# Side-chain swaps in a nanobody against an anti-sigma factor antagonist

Our target was an anti-sigma factor antagonist from Eubacteriales.

Target sequence: MLELQTIVKGTDRMIELIGELDIATVDKFKTSVEEARQGATALILNMEKLSFVDSTGVGGLLNVIKSLKNDNIDVKIRNLSAEVYEVFDLLGLPMLLGREVFEQRE

Starting nanobody, numbered sequentially along the chain: QVQLVESGGGLVQPGGSLRLSCVDSRSFVSISVTNWYRQAPGKERELVAALFPEDLAFYADSVKGRFTISRDNAKNTVYLQMRDLKPEDTAVYYCNLVLTRPVKLLPWGQGTQVTVSS

Folding the sequences together gives this model.
Amino acid sequence: MLELQTIVKGTDRMIELIGELDIATVDKFKTSVEEARQGATALILNMEKLSFVDSTGVGGLLNVIKSLKNDNIDVKIRNLSAEVYEVFDLLGLPMLLGREVFEQRE
Amino acid sequence: QVQLVESGGGLVQPGGSLRLSCVDSRSFVSISVTNWYRQAPGKERELVAALFPEDLAFYADSVKGRFTISRDNAKNTVYLQMRDLKPEDTAVYYCNLVLTRPVKLLPWGQGTQVTVSS
Repeated sequence: MLELQTIVKGTDRMIELIGELDIATVDKFKTSVEEARQGATALILNMEKLSFVDSTGVGGLLNVIKSLKNDNIDVKIRNLSAEVYEVFDLLGLPMLLGREVFEQRE
Repeated sequence: QVQLVESGGGLVQPGGSLRLSCVDSRSFVSISVTNWYRQAPGKERELVAALFPEDLAFYADSVKGRFTISRDNAKNTVYLQMRDLKPEDTAVYYCNLVLTRPVKLLPWGQGTQVTVSS
């Protein structure tokens, strides 16, 4: 189960991810980002309440972030738990996305 | 218990091609994220390519357009097809597999040497 809440401030967007990003929820996540990115120059993914990811969810996340960067939208990931960050790290996300994408890593 | 075996390296001239293979004896290839890393002398190990479910591939900028990662689930094998090789691609290449239920990095293989020299 994944819930998504978007906060709009001018051209900035923040999407709060609540629950699990996996094969069952990745399409919902992609749809929410597609809506939020309209008119945006910056987009923040707040992962404070993200409790679980699988490889399909992470693959979808990578694809979305790459698309946003290709459109010159500044993307940041905030508030990852240590446990979820370890999954991201093992899957190579900091090297694939650039370390500058990750905030409040520790 | 889990054994990854890399092969396909060798000495090649600039502009040449090689295909690296990574064989997993326990058949985890189809349920894992597969990465290729390389380590050149005096440098840190760097991610070269990653293959996620549904054949979603990502590449380091230095190899994008020249390298292709793929898999053959029937043979429990992941490939790295390298084209237009350059001297800076000289390194030992390693594969790894990462499970996500539970999260587990499977043991590294021994690596395979790629040397690009004229």

Every structure and binding effect you will meet here was a model's estimate, presumably sensible but never measured.

## V98I and L105R

We began with two swaps in the binder's CDR3 loop, V98I and L105R, and together they were predicted to be helpful. Ile98 lay against the target's Leu90 and Leu91, as valine had, but brought an extra carbon to that greasy surface. Arg105 kept the old leucine's contact with Leu90 and added a hydrogen bond to its backbone. Either change could have supplied the gain. Both went forward into our baseline, the best design so far.

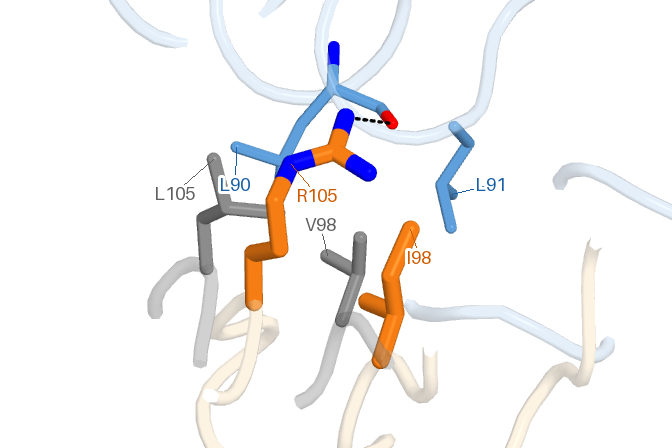
V98I and L105R beside the target's Leu90 and Leu91, with old side chains in gray, new ones in orange and target residues in blue. Only one of the repeated predictions is pictured each time, with dashes for its possible hydrogen bonds; the text follows the consensus of the predictions, so the two can differ.

## T100R and V103F

The next step, T100R with V103F, was also predicted to be helpful. The binder's Val103 had touched the target's Val87 and Leu91, and the larger phenylalanine reached Leu90 as well. Arg100 only grazed target Ser55, where threonine had sat snugly. Elsewhere, the binder's Lys64 no longer lay near the like charge of target Lys66. Fuller hydrophobic coverage was a tempting explanation, though this step could not separate the swaps. We kept both.

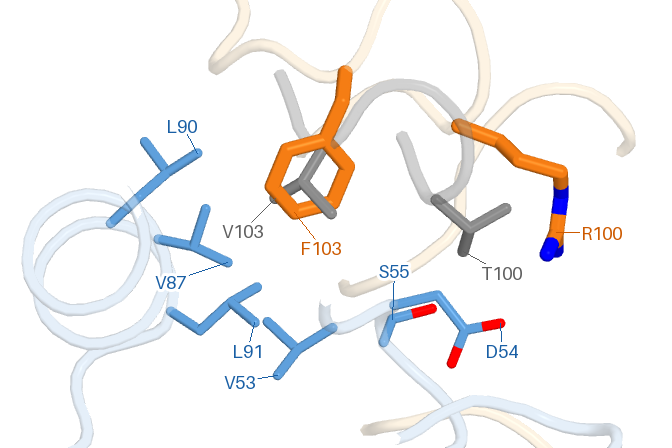
T100R and V103F, with target residues including Ser55, Val87, Leu90 and Leu91.

## F28L

In CDR1, F28L was predicted to be very harmful. Neither side chain made steady contact with the target. The binder even gained a hydrogen bond from Arg100 to target Ser55 and a contact between Phe103 and target Asp54, so the contacts did not explain the loss. Perhaps the ring supported the loop's shape. Phe28 stayed.

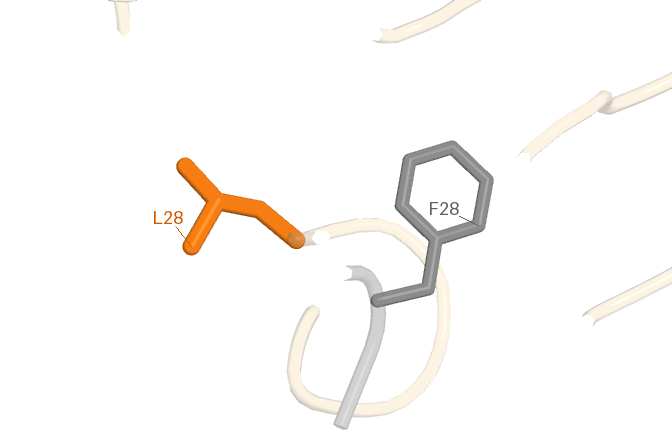
F28L, with no target residue near enough to be drawn.

## F52H

Moving to CDR2, we came to F52H, which the model predicted to be severely harmful. The binder's Phe52 had covered the target's Val58, Gly59, Leu62 and Leu91. Think of what glycine offers there: with no side chain, it leaves room for a flat ring to lie close to the helix. Histidine, smaller and more polar, probably suited that oily hollow poorly. The complex could no longer be modelled reliably, and the baseline stood.

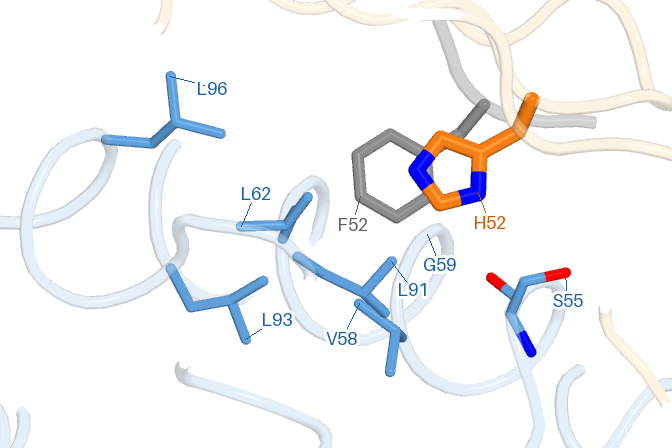
F52H amid target residues including Val58, Gly59, Leu62 and Leu91.

## P53L and F58L

The CDR2 pair P53L and F58L was likewise predicted to be strongly harmful. In the baseline, the binder's Pro53 rested against target Ser55, and its Phe58 against target Leu62 and Leu96. The variant had no dependable placement, leaving us no new contacts to read. It had lost both a backbone-stiffening proline and an aromatic ring, and either might have mattered. We kept neither swap.

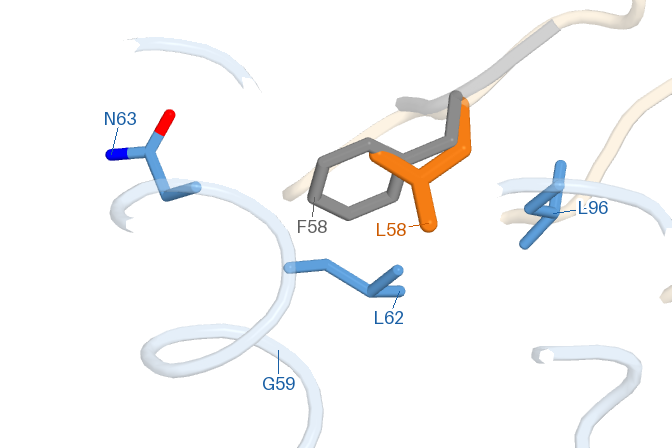
F58L laid onto the earlier design's pose, near the target's Gly59, Leu62, Asn63 and Leu96.

## F52L and F103W

For F52L with F103W, the prediction was again very harmful. Leucine removed the ring that had faced the target's Val58, Gly59, Leu62 and Leu91, while tryptophan enlarged the one facing Val87, Leu90 and Leu91. The model could not settle on a binding arrangement. One site may have been underfilled or the other crowded, and the pair was dropped.

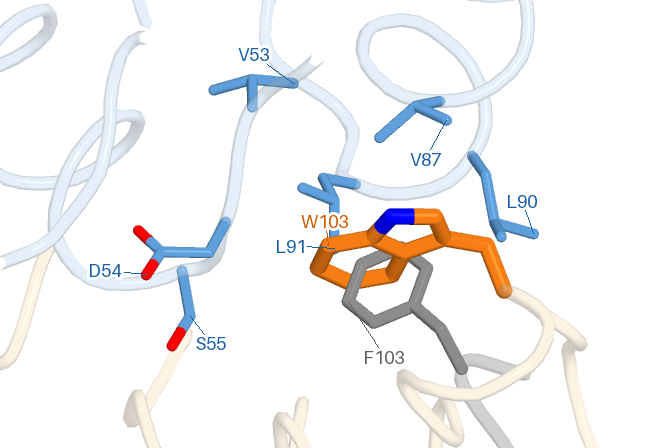
F103W with target residues including Asp54, Val87, Leu90 and Leu91.

## F52S

On its own, F52S was predicted to be highly harmful. Serine's short, polar side chain could hardly span the surface from target Val58 to Leu91 that phenylalanine had covered. No trustworthy complex emerged, presumably because that hollow was left unfilled, and Phe52 remained.

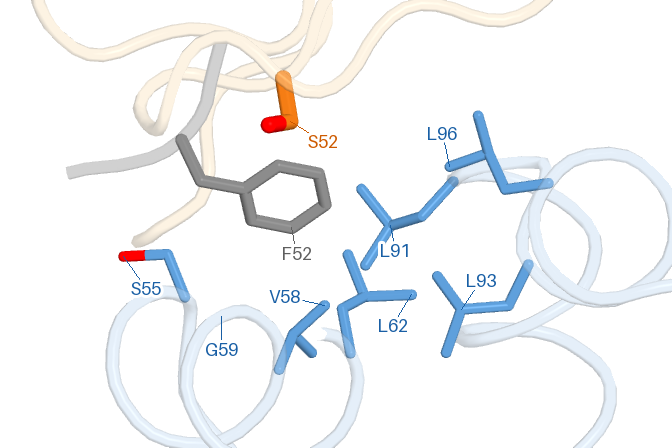
F52S facing target residues including Val58, Gly59, Leu62 and Leu91.

## F52L and I98Y

Then came F52L with I98Y, a combination predicted to be badly harmful. The binder's Phe52 and Ile98 had both touched target Leu91, with Ile98 also meeting Leu90. After the swaps, the binder's position was uncertain. Notice that leucine at 52 had now appeared in two poor variants, which cast suspicion on it and left tyrosine at 98 hard to judge. Both were set aside.

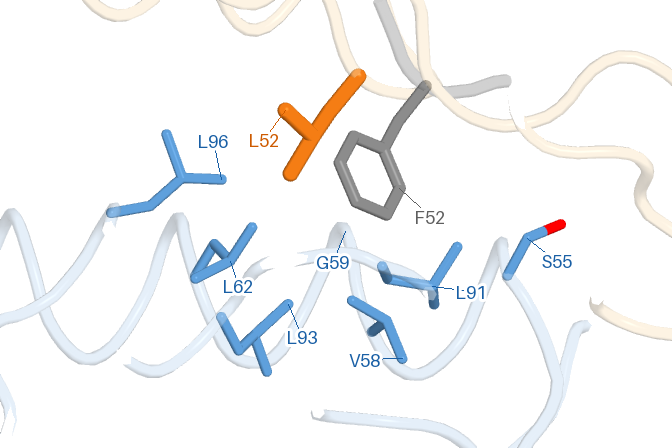
F52L near target residues including Val58, Gly59, Leu62 and Leu91.

## F52M

What about F52M? It too was predicted to be very harmful. Methionine is hydrophobic and fairly large, yet it gave no reliable complex in place of phenylalanine's fit against target Val58, Gly59, Leu62 and Leu91. Taken together, the variants suggested that this site needed a side chain that was flat, rigid and nonpolar all at once. The baseline was unchanged.

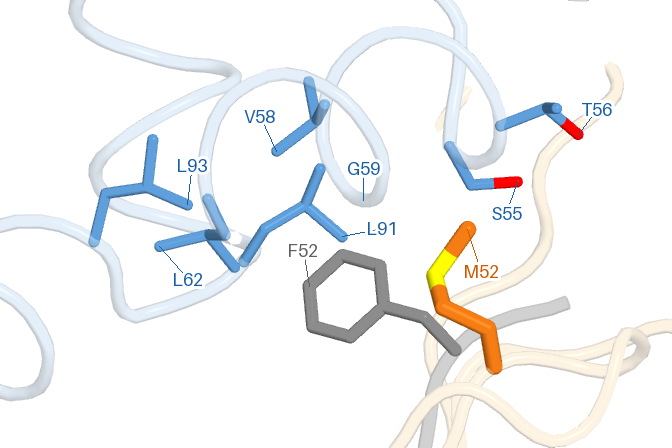
F52M laid onto the earlier design's pose, by target residues including Val58, Gly59, Leu62 and Leu91.

## F58L

This step took F58L alone, and it was predicted to be severely harmful. Without the ring against the target's Leu62 and Leu96, the model could not place the binder with any assurance. Leucine probably offered too little surface there. This swap was therefore enough to account for the earlier result with P53L, whose own effect remained unknown. We retained Phe58.

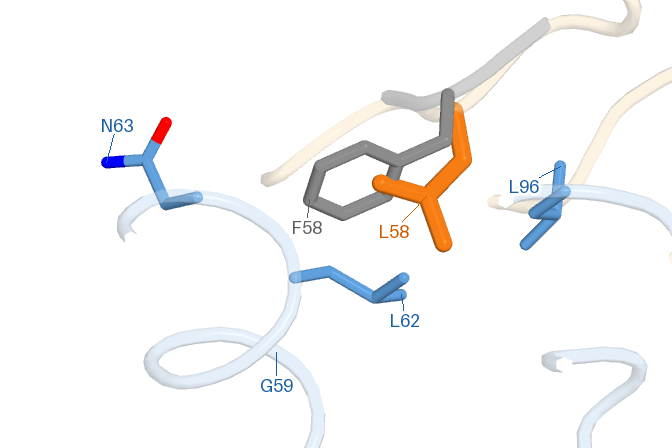
F58L alone, laid onto the earlier design's pose beside target Gly59, Leu62, Asn63 and Leu96.

## T34P

Back in CDR1, T34P was predicted to be very helpful. Neither threonine nor proline steadily touched the target, and the new contacts appeared elsewhere. The binder's framework Tyr37 met target Met95, Arg100 settled against Ser55, and Phe103 reached Asp54. Proline restricts the backbone, so it may have held the binding surface in a more suitable shape, although the contacts alone could not establish that. Pro34 joined the baseline.

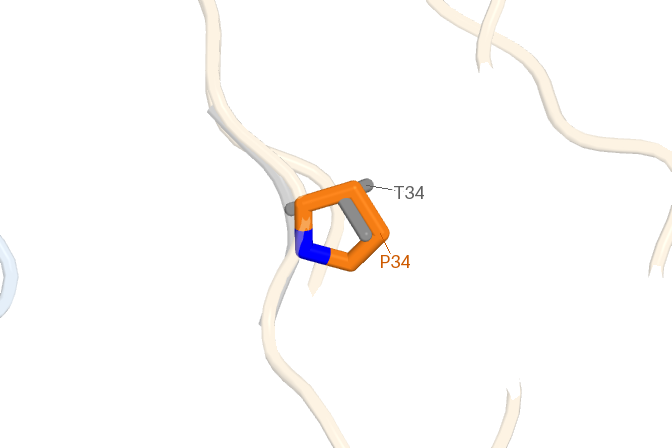
T34P, which has no target residue close enough to show.

## L56N and F58Y

Two CDR2 swaps, L56N and F58Y, were together predicted to be harmful, though less drastically than the earlier losses. The binder's Leu56 had lain against target Gly59, whereas asparagine merely brushed Asn63. Phe58 by now touched the target's Gly59, Leu62, Asn63, Lys66 and Leu96; tyrosine kept Leu62, Lys66 and Leu96 but lost the others. Both swaps added polarity, and either could have loosened the fit along this helix. Neither was adopted.

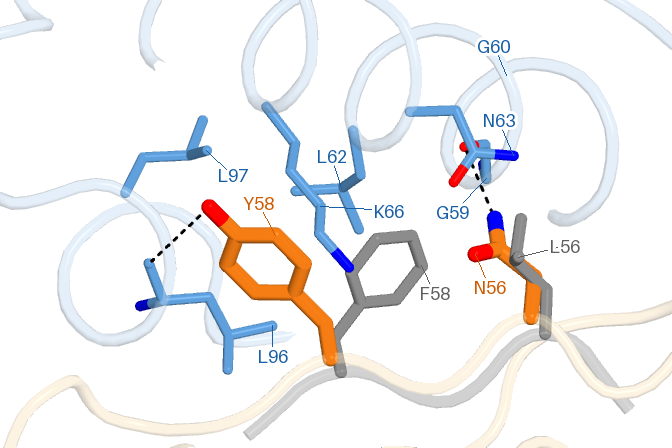
L56N and F58Y with target residues including Gly59, Leu62, Asn63, Lys66 and Leu96.

## F103L

The CDR3 swap F103L was predicted to be harmless, leaving the design about level with the baseline. Phenylalanine had touched the target's Asp54, Ser55, Val87 and Leu91, and leucine held only Val87. The binder's Leu56 lost its contact with target Gly59, while Arg100 traded its contact with Ser55 for a hydrogen bond to Thr56. That bond may have offered some compensation, but the ring at 103 seemed dispensable. With nothing gained, Phe103 stayed.

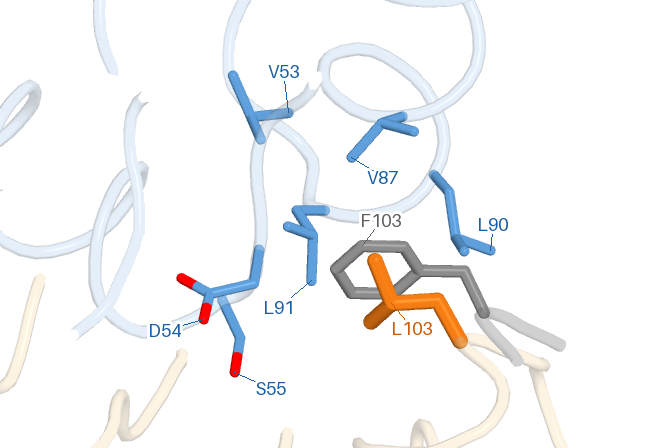
F103L near target residues including Asp54, Ser55, Val87 and Leu91.

## P53E and F103P

Combining P53E with F103P was predicted to be strongly harmful. The binder's Pro53 had rested on target Ser55, but glutamate only skimmed Thr56. Pro103 kept target Asp54 and Val87 while losing Ser55 and Leu91. Polar contacts did appear: Arg100 formed a backbone-to-backbone hydrogen bond with target Ser55 and another bond to Thr56, and Arg101 made a salt bridge with target Asp22.

Meanwhile, the binder's Val33 left target Leu91, and Tyr37 left Met95. The new polar links apparently could not make up for the lost hydrophobic fit, whichever swap caused it. We discarded both.

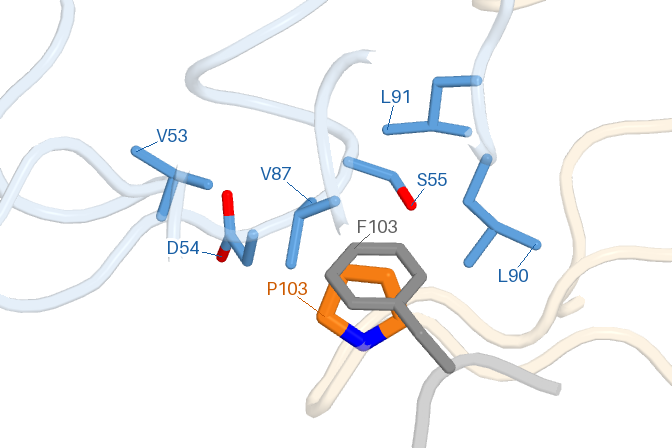
F103P among target residues including Asp54, Ser55, Val87 and Leu91.

## L56H and F58W

With L56H and F58W, the change was predicted to be highly harmful. Histidine replaced the leucine against target Gly59, and tryptophan replaced the phenylalanine lying along Gly59, Leu62, Asn63, Lys66 and Leu96. No credible arrangement was found. Two bulky rings may have crowded the helix, but we could not blame either alone, and the baseline held.

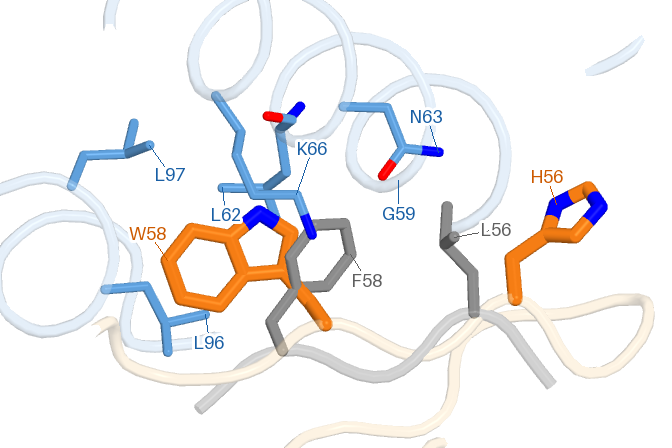
L56H and F58W alongside target residues including Gly59, Leu62, Asn63 and Leu96.

## I98P

In CDR3, I98P was predicted to be very harmful. Isoleucine had reached the target's Leu90 and Leu91, and proline kept only Leu90. The binder's Phe103 picked up Leu90, but Tyr37 lost target Met95. Proline's shorter reach and missing backbone NH may have disturbed both the contact and the loop's base. Ile98 stayed.

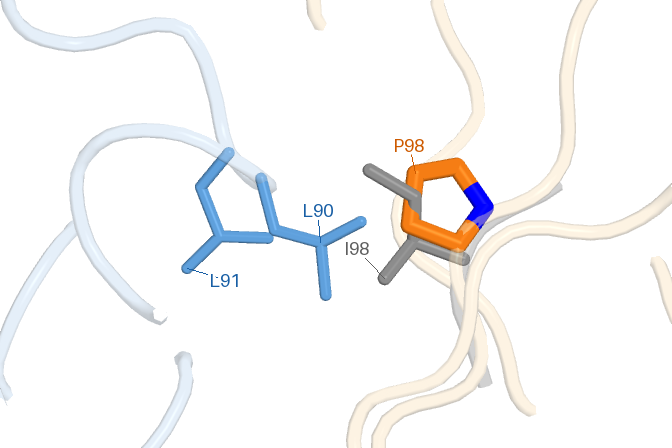
I98P next to the target's Leu90 and Leu91.

## F58L and F103T

The pairing of F58L and F103T was predicted to be severely harmful. Binder Leu58 kept the target's Leu62 and Leu96 but gave up Gly59, Asn63 and Lys66. Thr103 kept Val87 and Leu91, losing Asp54 and Ser55. The binder's Phe52 gained target Leu96 and Arg100 hydrogen-bonded to Thr56, while Tyr37 again left Met95. Given its earlier showing alone, F58L was the likelier culprit, though threonine was not cleared. Neither went forward.

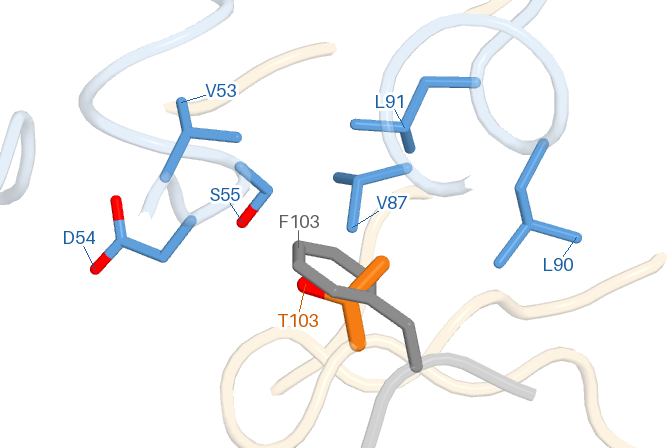
F103T with target residues including Asp54, Ser55, Val87 and Leu91.

## What this target wants

The best design carried T34P, V98I, T100R, V103F and L105R. Its interface was modelled with confidence, and it was predicted to be a large improvement on the start.

Final sequence: QVQLVESGGGLVQPGGSLRLSCVDSRSFVSISVPNWYRQAPGKERELVAALFPEDLAFYADSVKGRFTISRDNAKNTVYLQMRDLKPEDTAVYYCNLILRRPFKRLPWGQGTQVTVSS

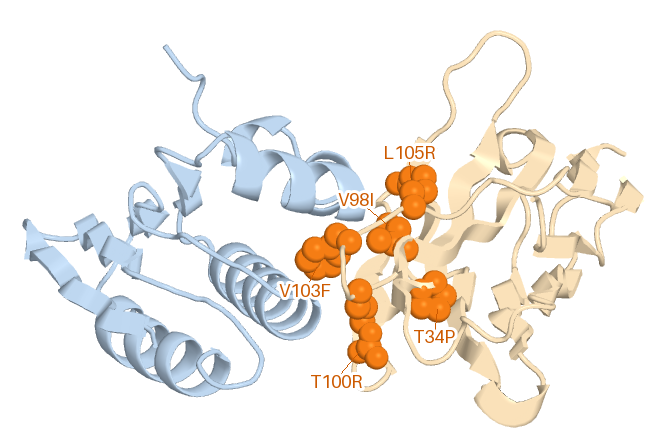
The whole final complex, with the target in pale blue, the binder in pale orange and side chains that differ from the start as orange spheres.

So what should you take away? The predictions favored hydrophobic coverage of the target's helices, anchored by two binder phenylalanines: Phe52 over Val58, Gly59, Leu62 and Leu91, and Phe58 along Leu62 and Leu96. Every variant that replaced either ring fared worse.

In CDR3, they favored Ile98 against target Leu90 and Leu91, paired with Arg105 bonding to the Leu90 backbone. Position 103 accepted phenylalanine or leucine against target Val87, with Arg100 nearby. The binder's Val33, Tyr37 and Leu47 extended the cover over target Leu91, Gly92, Met95 and Leu96. Pro53 and Leu56 were worth keeping, though neither was ever changed alone.

Away from direct contact, the predictions favored Pro34 and Phe28, possibly for the shape they gave the binder. They argued against smaller or more polar side chains at 52 and 58, against proline at 98, and against giving up hydrophobic fit in exchange for extra hydrogen bonds or salt bridges.